# Shaping a nanobody against a bacterial YCII-related protein

How does a binder hold on to a largely helical surface where leucines lie among acidic and other polar side chains? Nonpolar groups gain from being covered, but their polar neighbours need new partners for any water they give up. That is the problem posed by this site on a bacterial YCII-related domain-containing protein.

The target sequence is: MFFCAFLRMKDPELSALHRPEHLAYLARLERQESIFARGRFLDGSGGLVIYQAASEQEARQLAEADPLVQTGARELEFRAWEKTSSGDR

The starting binder, a nanobody, is: QVQLVESGGGLVQAGGSLRLSCTASGRTSSIASTAWFRQAPGKERDRVSAINTKGSTTWYHDSVKGRFTISRDNAKNTVYLQMNSLKPEDTAVYYCAALLRRTGSERRSDYYWGQGTQVTVSS

This is the structural model for those sequences.
């Protein structure tokens, strides 16, 4: 199951201060295959992390443990997501 | 709870230097980062510099870059602000602030504030 974690910019200075911790956290989760994709919005409004987890609770715990969420540097918006493609289902 | 004790303020001539100290005690494991803020009379409290708990990443307001250096000694739970080439416009009350990590489903991060220390730079 996939879950979108939108990380809306709230405090650019705190985001910069904690960005190395955030990147290290995401890298660890990628090695654990808990992240399907991640990136930043080019207008500077924030970032997106797409989690892959067995439950919404598991994915939300991962998103809430993000250093940028824990410090309040970003506001978390969390949504379950169904990946689709041509010819699916 | 977190307690912060500040020291090192005072009166100094323009071009001089001061070193501020902020020692944390209590539940210091909940601190995500520490910052120095300053507030001049009639103005809002502004962030001057910040440092993460490891001391590996720092931030400076443009008005103090190259003149101020933030650092920490984790063995002493102390954060320092070395202020060089001081100008009269640096005159303010300087506050140490600890940013606490959110725990569980808490929705906001809280700062714990020191009492502030006066820095006065005379021309």
């Amino acid at each position: 199951m996939f879950f979108c974690a939108f990380l809306r910019m709230k405090d650019p200075e705190l985001s910069a201060l904690h960005r190395p911790e955030h990147l290290a956290y995401l890298a660890r989760l990628e090695r654990q295959e808990s992240i399907f994709a991640r990136g930043r919005f080019l207008d500077g409004s924030g970032g997106l992390v797409i989690y892959q987890a067995a439950s919404e609770q598991e994915a939300r715990q991962l998103a809430e443990a993000d250093p940028l969420v824990q410090t309040g540097a970003r506001e978390l918006e969390f949504r379950a997501w169904e990946k689709t493609s041509s010819g699916d289902r | 709870q977190v307690q912060l004790v500040e020291s090192g303020g005072g009166l100094v001539q323009a071009g001089g230097s001061l070193r501020l100290s902020c020692t944390a005690s209590g539940r210091t494991s909940s601190i995500a980062s520490t910052a120095w803020f300053r507030q001049a009379p009639g103005k809002e409290r502004d962030r001057v510099s910040a440092i993460n708990t490891k001391g590996s990443t720092t931030w400076y307001h443009d008005s103090v870059k190259g003149r101020f250096t933030i650092s920490r000694d984790n063995a002493k739970n102390t954060v320092y602000l070395q202020m060089n080439s001081l100008k009269p416009e640096d005159t303010a009350v300087y506050y140490c602030a600890a940013l606490l990590r959110r725990t569980g489903s808490e929705r906001r991060s809280d700062y714990y504030w020191g009492q502030g220390t006066q820095v006065t730079v005379s021309s």

Numbering runs sequentially along each chain and follows no antibody scheme. Every structure here is a prediction, and every statement about binding is deduced from those predictions, with nothing measured.

At the start, the binder's Ser33, in the first binding loop (CDR1), hydrogen bonds to the target's His18, and framework Arg47 forms salt bridges with the target's Asp11 and Glu13. In CDR2, Thr57 and Trp59 rest against the target's Leu17 and Glu13, respectively. In CDR3, Leu99 covers the target's Leu14 and Thr71, while Arg102 and Ser109 bond to the stretch of target backbone from Gln70 to Gly72. Each variant is compared with the baseline, the best design up to that point.

1. What happens when L100I moves a side-chain branch in CDR3? The modelled interaction stays about the same. Leucine and isoleucine both merely graze the target's Gln70. The binder's Ser109 loses its hydrogen bonds to the target backbone at Gln70 and Gly72, at no evident cost, and the starting design remains the baseline.

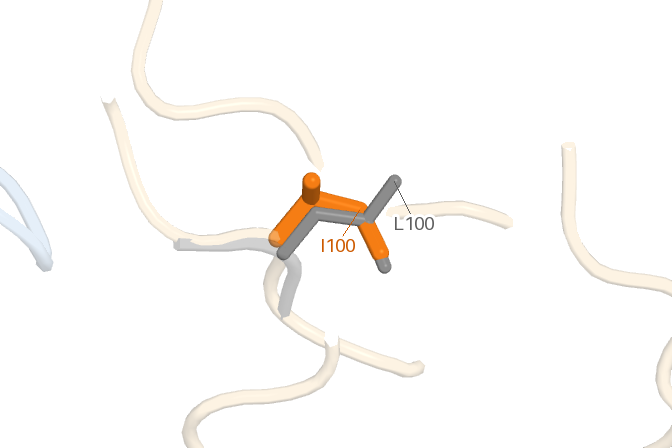
L100I is shown with no target residue close enough to draw, in the colours used for all close-ups: old side chain gray, new one orange and any target residues blue. In every panel, a dashed line is a polar contact in that particular model; only those that persist from model to model count as bonds in the text.

2. Does it matter if S109V makes a polar CDR3 position nonpolar? Predicted strength is essentially unchanged, so serine stays. Valine still lies against the target's Thr71 but has no hydroxyl to bond to the backbone of Gln70, Thr71 and Gly72. Those bonds may be worth little more than the bonds to water that they replace.

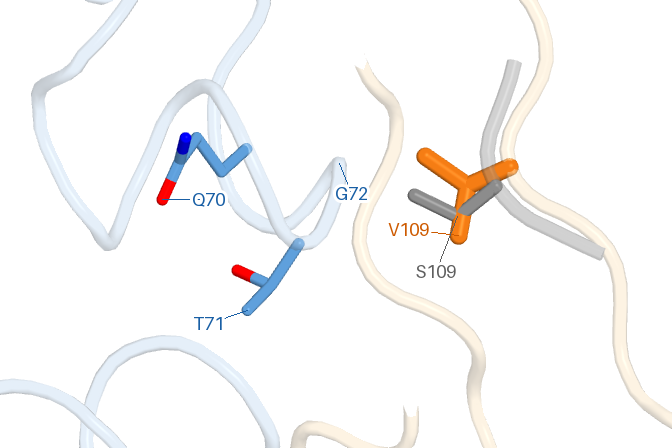
S109V is shown beside the target's Gln70, Thr71 and Gly72.

3. What does shortening a CDR2 side chain with N52S do? It leaves the modelled interaction much as it was. Asparagine brushes the target's Leu17, His18 and Glu21, whereas serine settles against Leu17. Trading light contacts for a closer one brings no clear benefit, and the substitution is not kept.

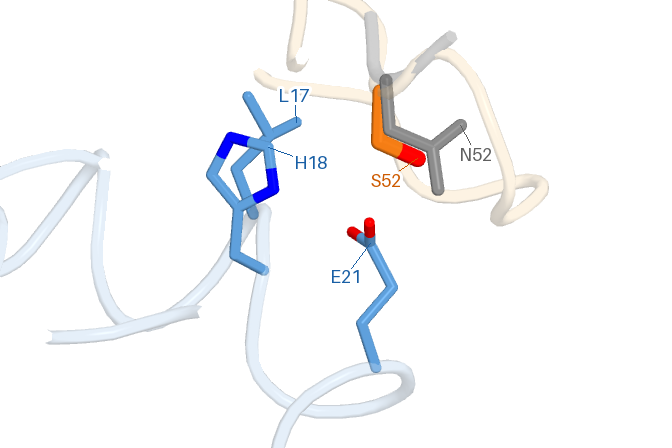
N52S is shown with the target's Leu17, His18 and Glu21.

4. How does CDR1 respond to the negative charge of S33E? The modelled interaction gets much weaker. Glutamate hydrogen bonds to the target's His18, as serine does, but the nanobody now docks differently. The longer, charged side chain probably cannot be accommodated in the original arrangement, so keeping a bonding partner is no guarantee of keeping the interface.

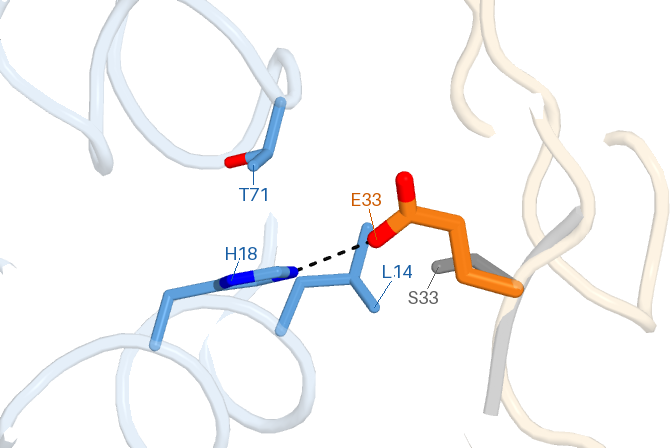
S33E is shown with the target's Leu14, His18 and Thr71, with the baseline binder laid onto the variant's pose.

5. And if T58V replaces a hydroxyl with a methyl group in CDR2? There is no appreciable change in predicted binding. Both side chains only skim the target's Leu17, which suggests a peripheral position. The binder's Ser109 loses its bond to the backbone of the target's Gln70, and the baseline stands.

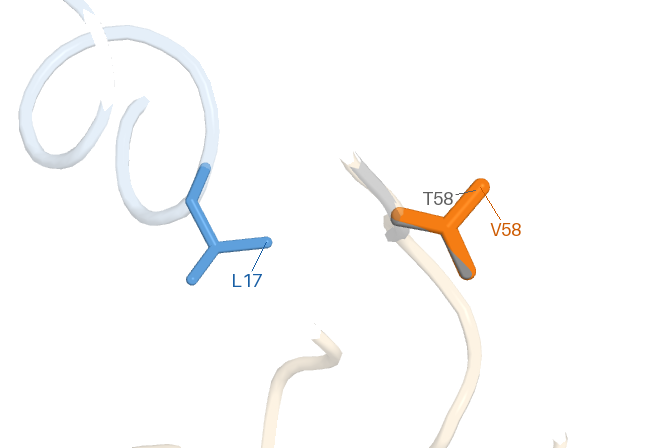
T58V is shown next to the target's Leu17.

6. What follows when R101L removes a positive charge from CDR3? The modelled interaction weakens. Arginine has only a glancing contact with the target's Gln70, and leucine has no consistent contact at all. Yet the binder shifts, its Arg102 loses the backbone bond to the target's Gln70, and its Ser109 lets go of the backbone at Gln70 and Thr71. Arg101 may therefore help to position its neighbours, and it is retained.

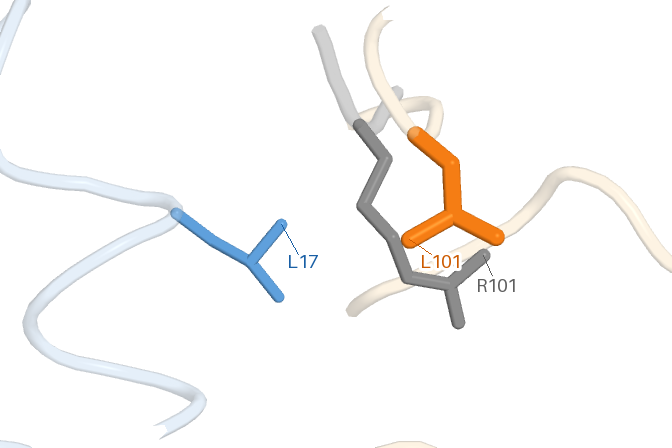
R101L is shown with the target's Leu17, with the baseline binder superimposed on the variant's pose.

7. What if S33G removes the side chain at this CDR1 position? The result is a far weaker modelled interaction. The hydroxyl that bonds to the target's His18 is gone, and the binder can no longer be placed reliably. Loss of that bond or added loop flexibility could be responsible, but there is no dependable structure to distinguish them.

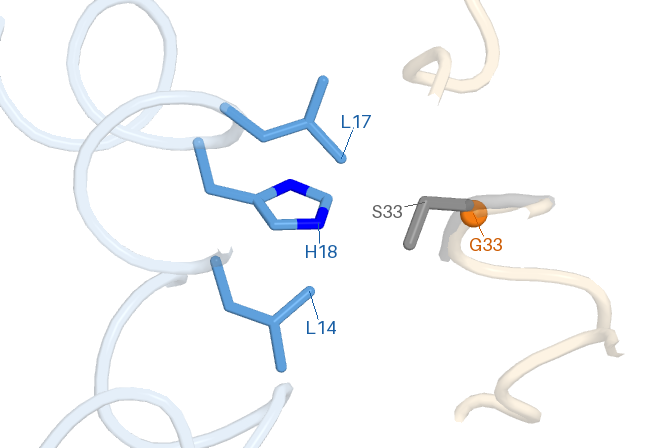
S33G is laid onto the baseline pose, beside the target's Leu14, Leu17 and His18.

8. How does R102M, which keeps a long CDR3 side chain but drops its charge, fare? Predicted binding weakens sharply. Arginine leans on the target's Gln70 and pairs with it backbone to backbone, while methionine makes no lasting contact. The binder moves, and its Ser109 loses the bond to the target's Gly72. Methionine has the same backbone groups to offer, so the arginine side chain appears to matter in its own right.

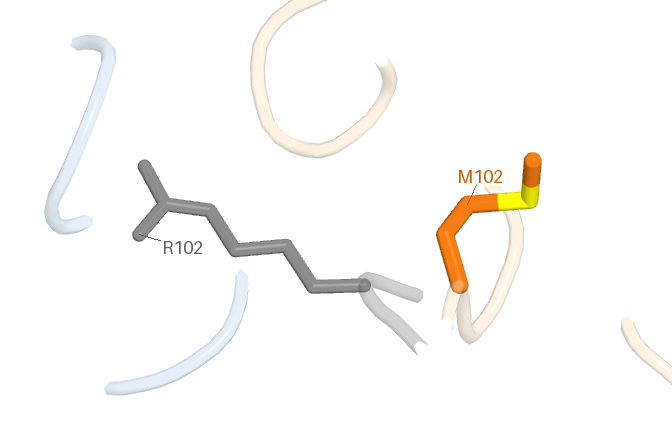
R102M is shown with the baseline binder laid onto the variant's pose and no target residue near enough to draw.

9. What comes of W59R, exchanging an aromatic ring for a positive charge in CDR2? The modelled interaction gets stronger, and this variant becomes the baseline. Tryptophan simply rests on the target's Glu13, whereas arginine forms a salt bridge with it and lies along Ala16 and Leu17. The binder's Arg47 gives up its own bridge to Glu13, and its Asn52 closes onto Leu17. Arginine plausibly suits this mixed patch because it offers a charged tip to the acid and a hydrocarbon stem to the nonpolar neighbours.

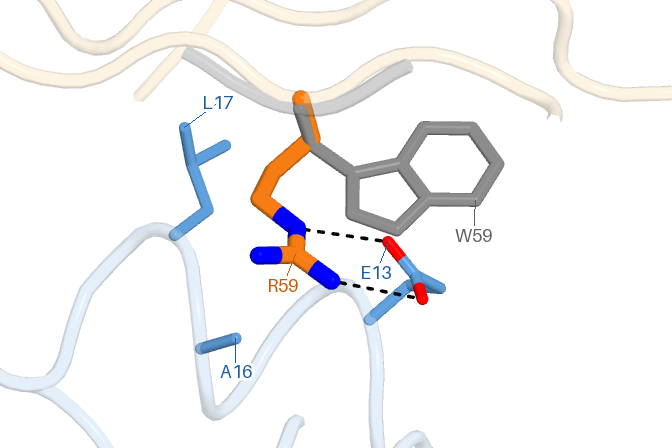
W59R is shown with the target's Glu13, Ala16 and Leu17.

10. With Arg59 in place, what does S109R do in CDR3? The modelled interaction holds roughly steady, and the substitution is set aside. In this baseline, serine touches the target's Thr71 and bonds to its backbone. Arginine forgoes the bond but lies across Thr71 and Gly72, while the binder's Ala50 gains contact with the target's Leu17. The gains and losses seem to cancel.

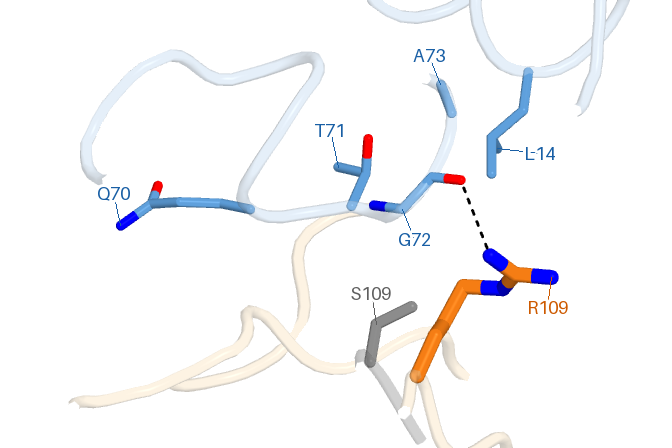
S109R is shown among the target's Leu14, Gln70, Thr71, Gly72 and Ala73.

11. Does R107L, putting a nonpolar side chain elsewhere in CDR3, make a difference? Hardly any to predicted strength. Arginine has no persistent partner on the target, and leucine only just reaches the target's Val69, Gly72 and Leu76. Such light contact probably buries too little surface to help, so Arg107 stays.

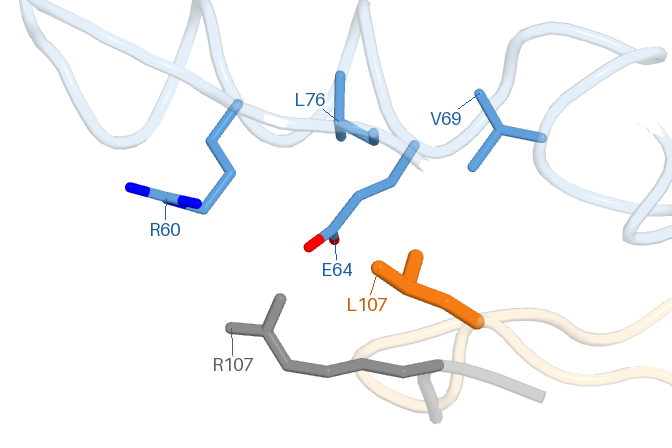
R107L is shown with the target's Arg60, Glu64, Val69 and Leu76.

12. What is the effect of L99I, swapping one isomer for another in CDR3? It makes the modelled interaction weaker. Leucine spans the target's Leu14 and Thr71, but isoleucine keeps only Thr71. The binder's Arg101 also loses its packing against the target's Gln70, although Ala50 gains contact with the target's Leu17. Since the isomers are similarly hydrophobic, shape is the likely explanation, and leucine is kept.

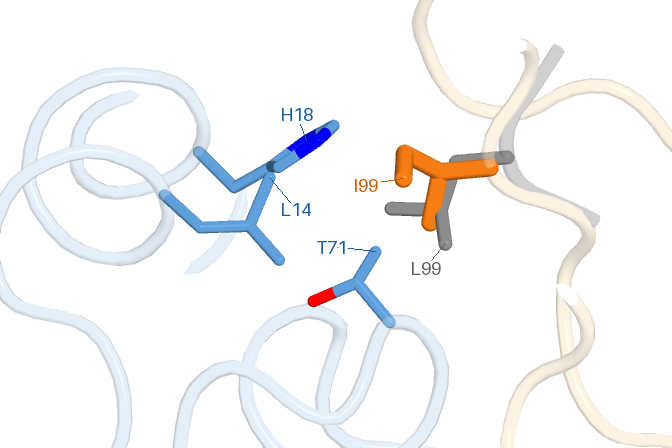
L99I is shown beside the target's Leu14, His18 and Thr71.

13. What happens when S109G strips this CDR3 position to its backbone? The modelled interaction strengthens, and Gly109 joins Arg59 in the baseline. Where serine touches the target's Thr71 and bonds to its backbone, glycine pairs with it main chain to main chain. The neighbouring Arg108 now lies against the target's Val69 and bonds to its backbone, though the binder's Arg102 stops leaning on the target's Gln70. Glycine's small size and conformational freedom may let the loop settle in a way that serine, valine and arginine do not.

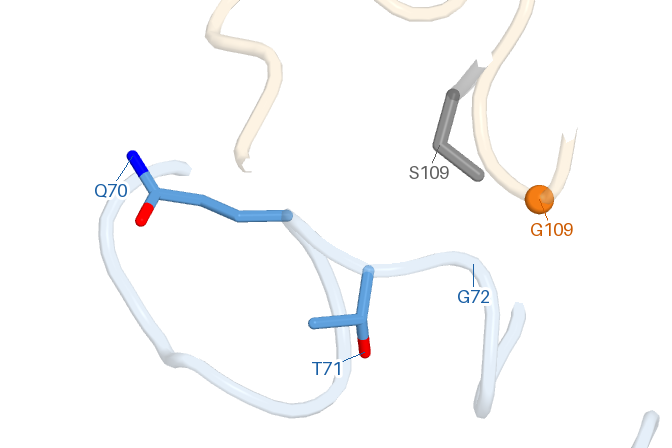
S109G is shown with the target's Gln70, Thr71 and Gly72.

14. And if G109D puts an acid at the same position? The modelled interaction becomes much weaker, so glycine stays. Aspartate forms a salt bridge with the target's Lys10, but the backbone bond to Thr71 disappears, as does the hold of the binder's Arg108 on the target's Val69. The new charge pair apparently cannot repay the loss of the loop's close fit.

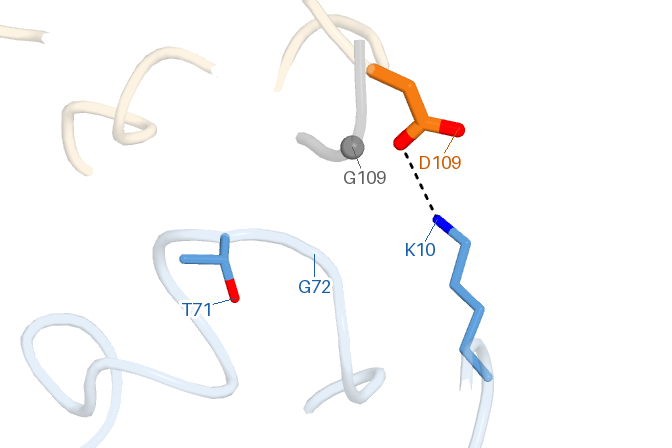
G109D is shown with the target's Lys10, Thr71 and Gly72.

15. How does S33Y, which carries the CDR1 hydroxyl on an aromatic ring, turn out? Predicted binding is far weaker. Serine bonds to the target's His18, but the tyrosine variant yields no trustworthy docking from which to read contacts. Taken with glutamate and glycine, this suggests that the position needs a side chain that is both small and able to hydrogen bond.

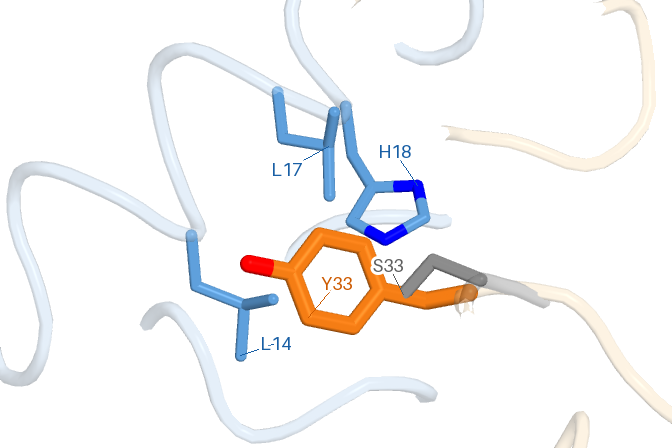
S33Y is laid onto the baseline pose, with the target's Leu14, Leu17 and His18.

16. What does the added nonpolar bulk of A50V do in CDR2? The interaction gets weaker in the model, and alanine remains. Both side chains sit against the target's Leu17, so the contacts do not explain the difference. Crowding by the branched valine is one possibility.

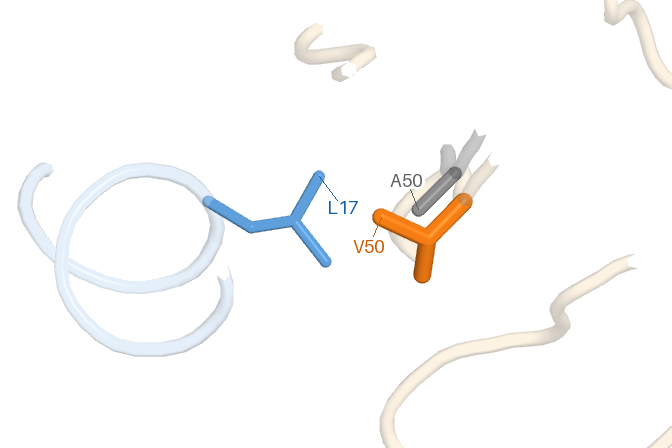
A50V is shown next to the target's Leu17.

17. What about R102S, which puts a short polar side chain in CDR3? The modelled interaction weakens greatly. Serine preserves arginine's main-chain pairing with the target's Gln70 and even adds a hydrogen bond to that backbone, so these contacts leave the loss unexplained. Because methionine also fares poorly, arginine's charge or its influence on loop shape may be what counts.

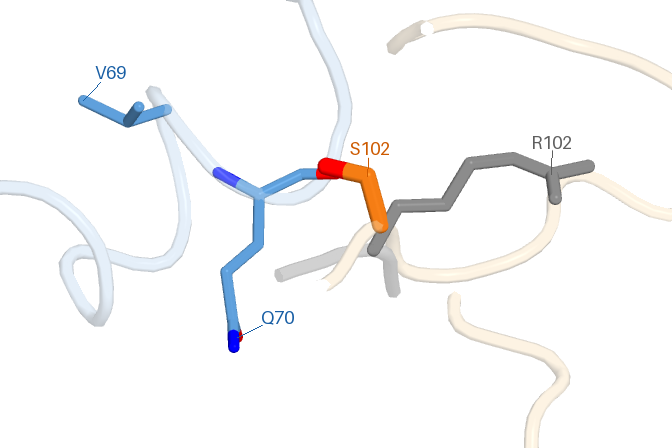
R102S is shown with the target's Val69 and Gln70.

The best design overall carries W59R and S109G, and its modelled interaction is much stronger than that of the starting nanobody. Its sequence is: QVQLVESGGGLVQAGGSLRLSCTASGRTSSIASTAWFRQAPGKERDRVSAINTKGSTTRYHDSVKGRFTISRDNAKNTVYLQMNSLKPEDTAVYYCAALLRRTGSERRGDYYWGQGTQVTVSS

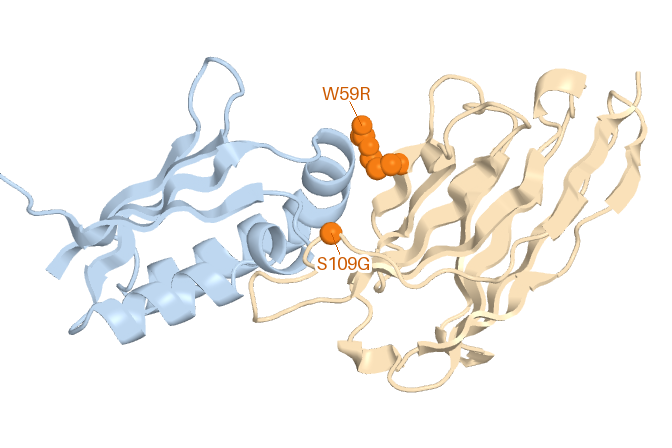
The whole final complex is shown with the target in pale blue, the binder in pale orange and the positions changed by W59R and S109G as orange spheres.

What, then, does this target want from a binder? In the confidently predicted final interface, positive charges meet the target's acids: the binder's Arg47 pairs with Asp11, Arg59 with Glu13 and Arg108 with Glu64. The target's Leu17 is covered by the binder's Ala50, Asn52, Thr57 and Arg59, with Asn52 also bonding to the target's Glu21. The predictions favor a small hydroxyl at binder position 33 for the target's His18, alanine over valine at 50, and leucine at 99 to span the target's Leu14 and Thr71.

Along the target's Val69 to Thr71, they favor a CDR3 that bonds closely to the backbone, with glycine at 109 and arginines at 101 and 102 beside the target's Gln70. They argue against enlarging or removing the side chain at 33, moving the branch at 99, neutralizing 101 or 102, or placing an acid at 109. The substitutions tried at 52, 58, 100 and 107 make little predicted difference. A new salt bridge or hydrogen bond appears to help only when the surrounding fit survives it.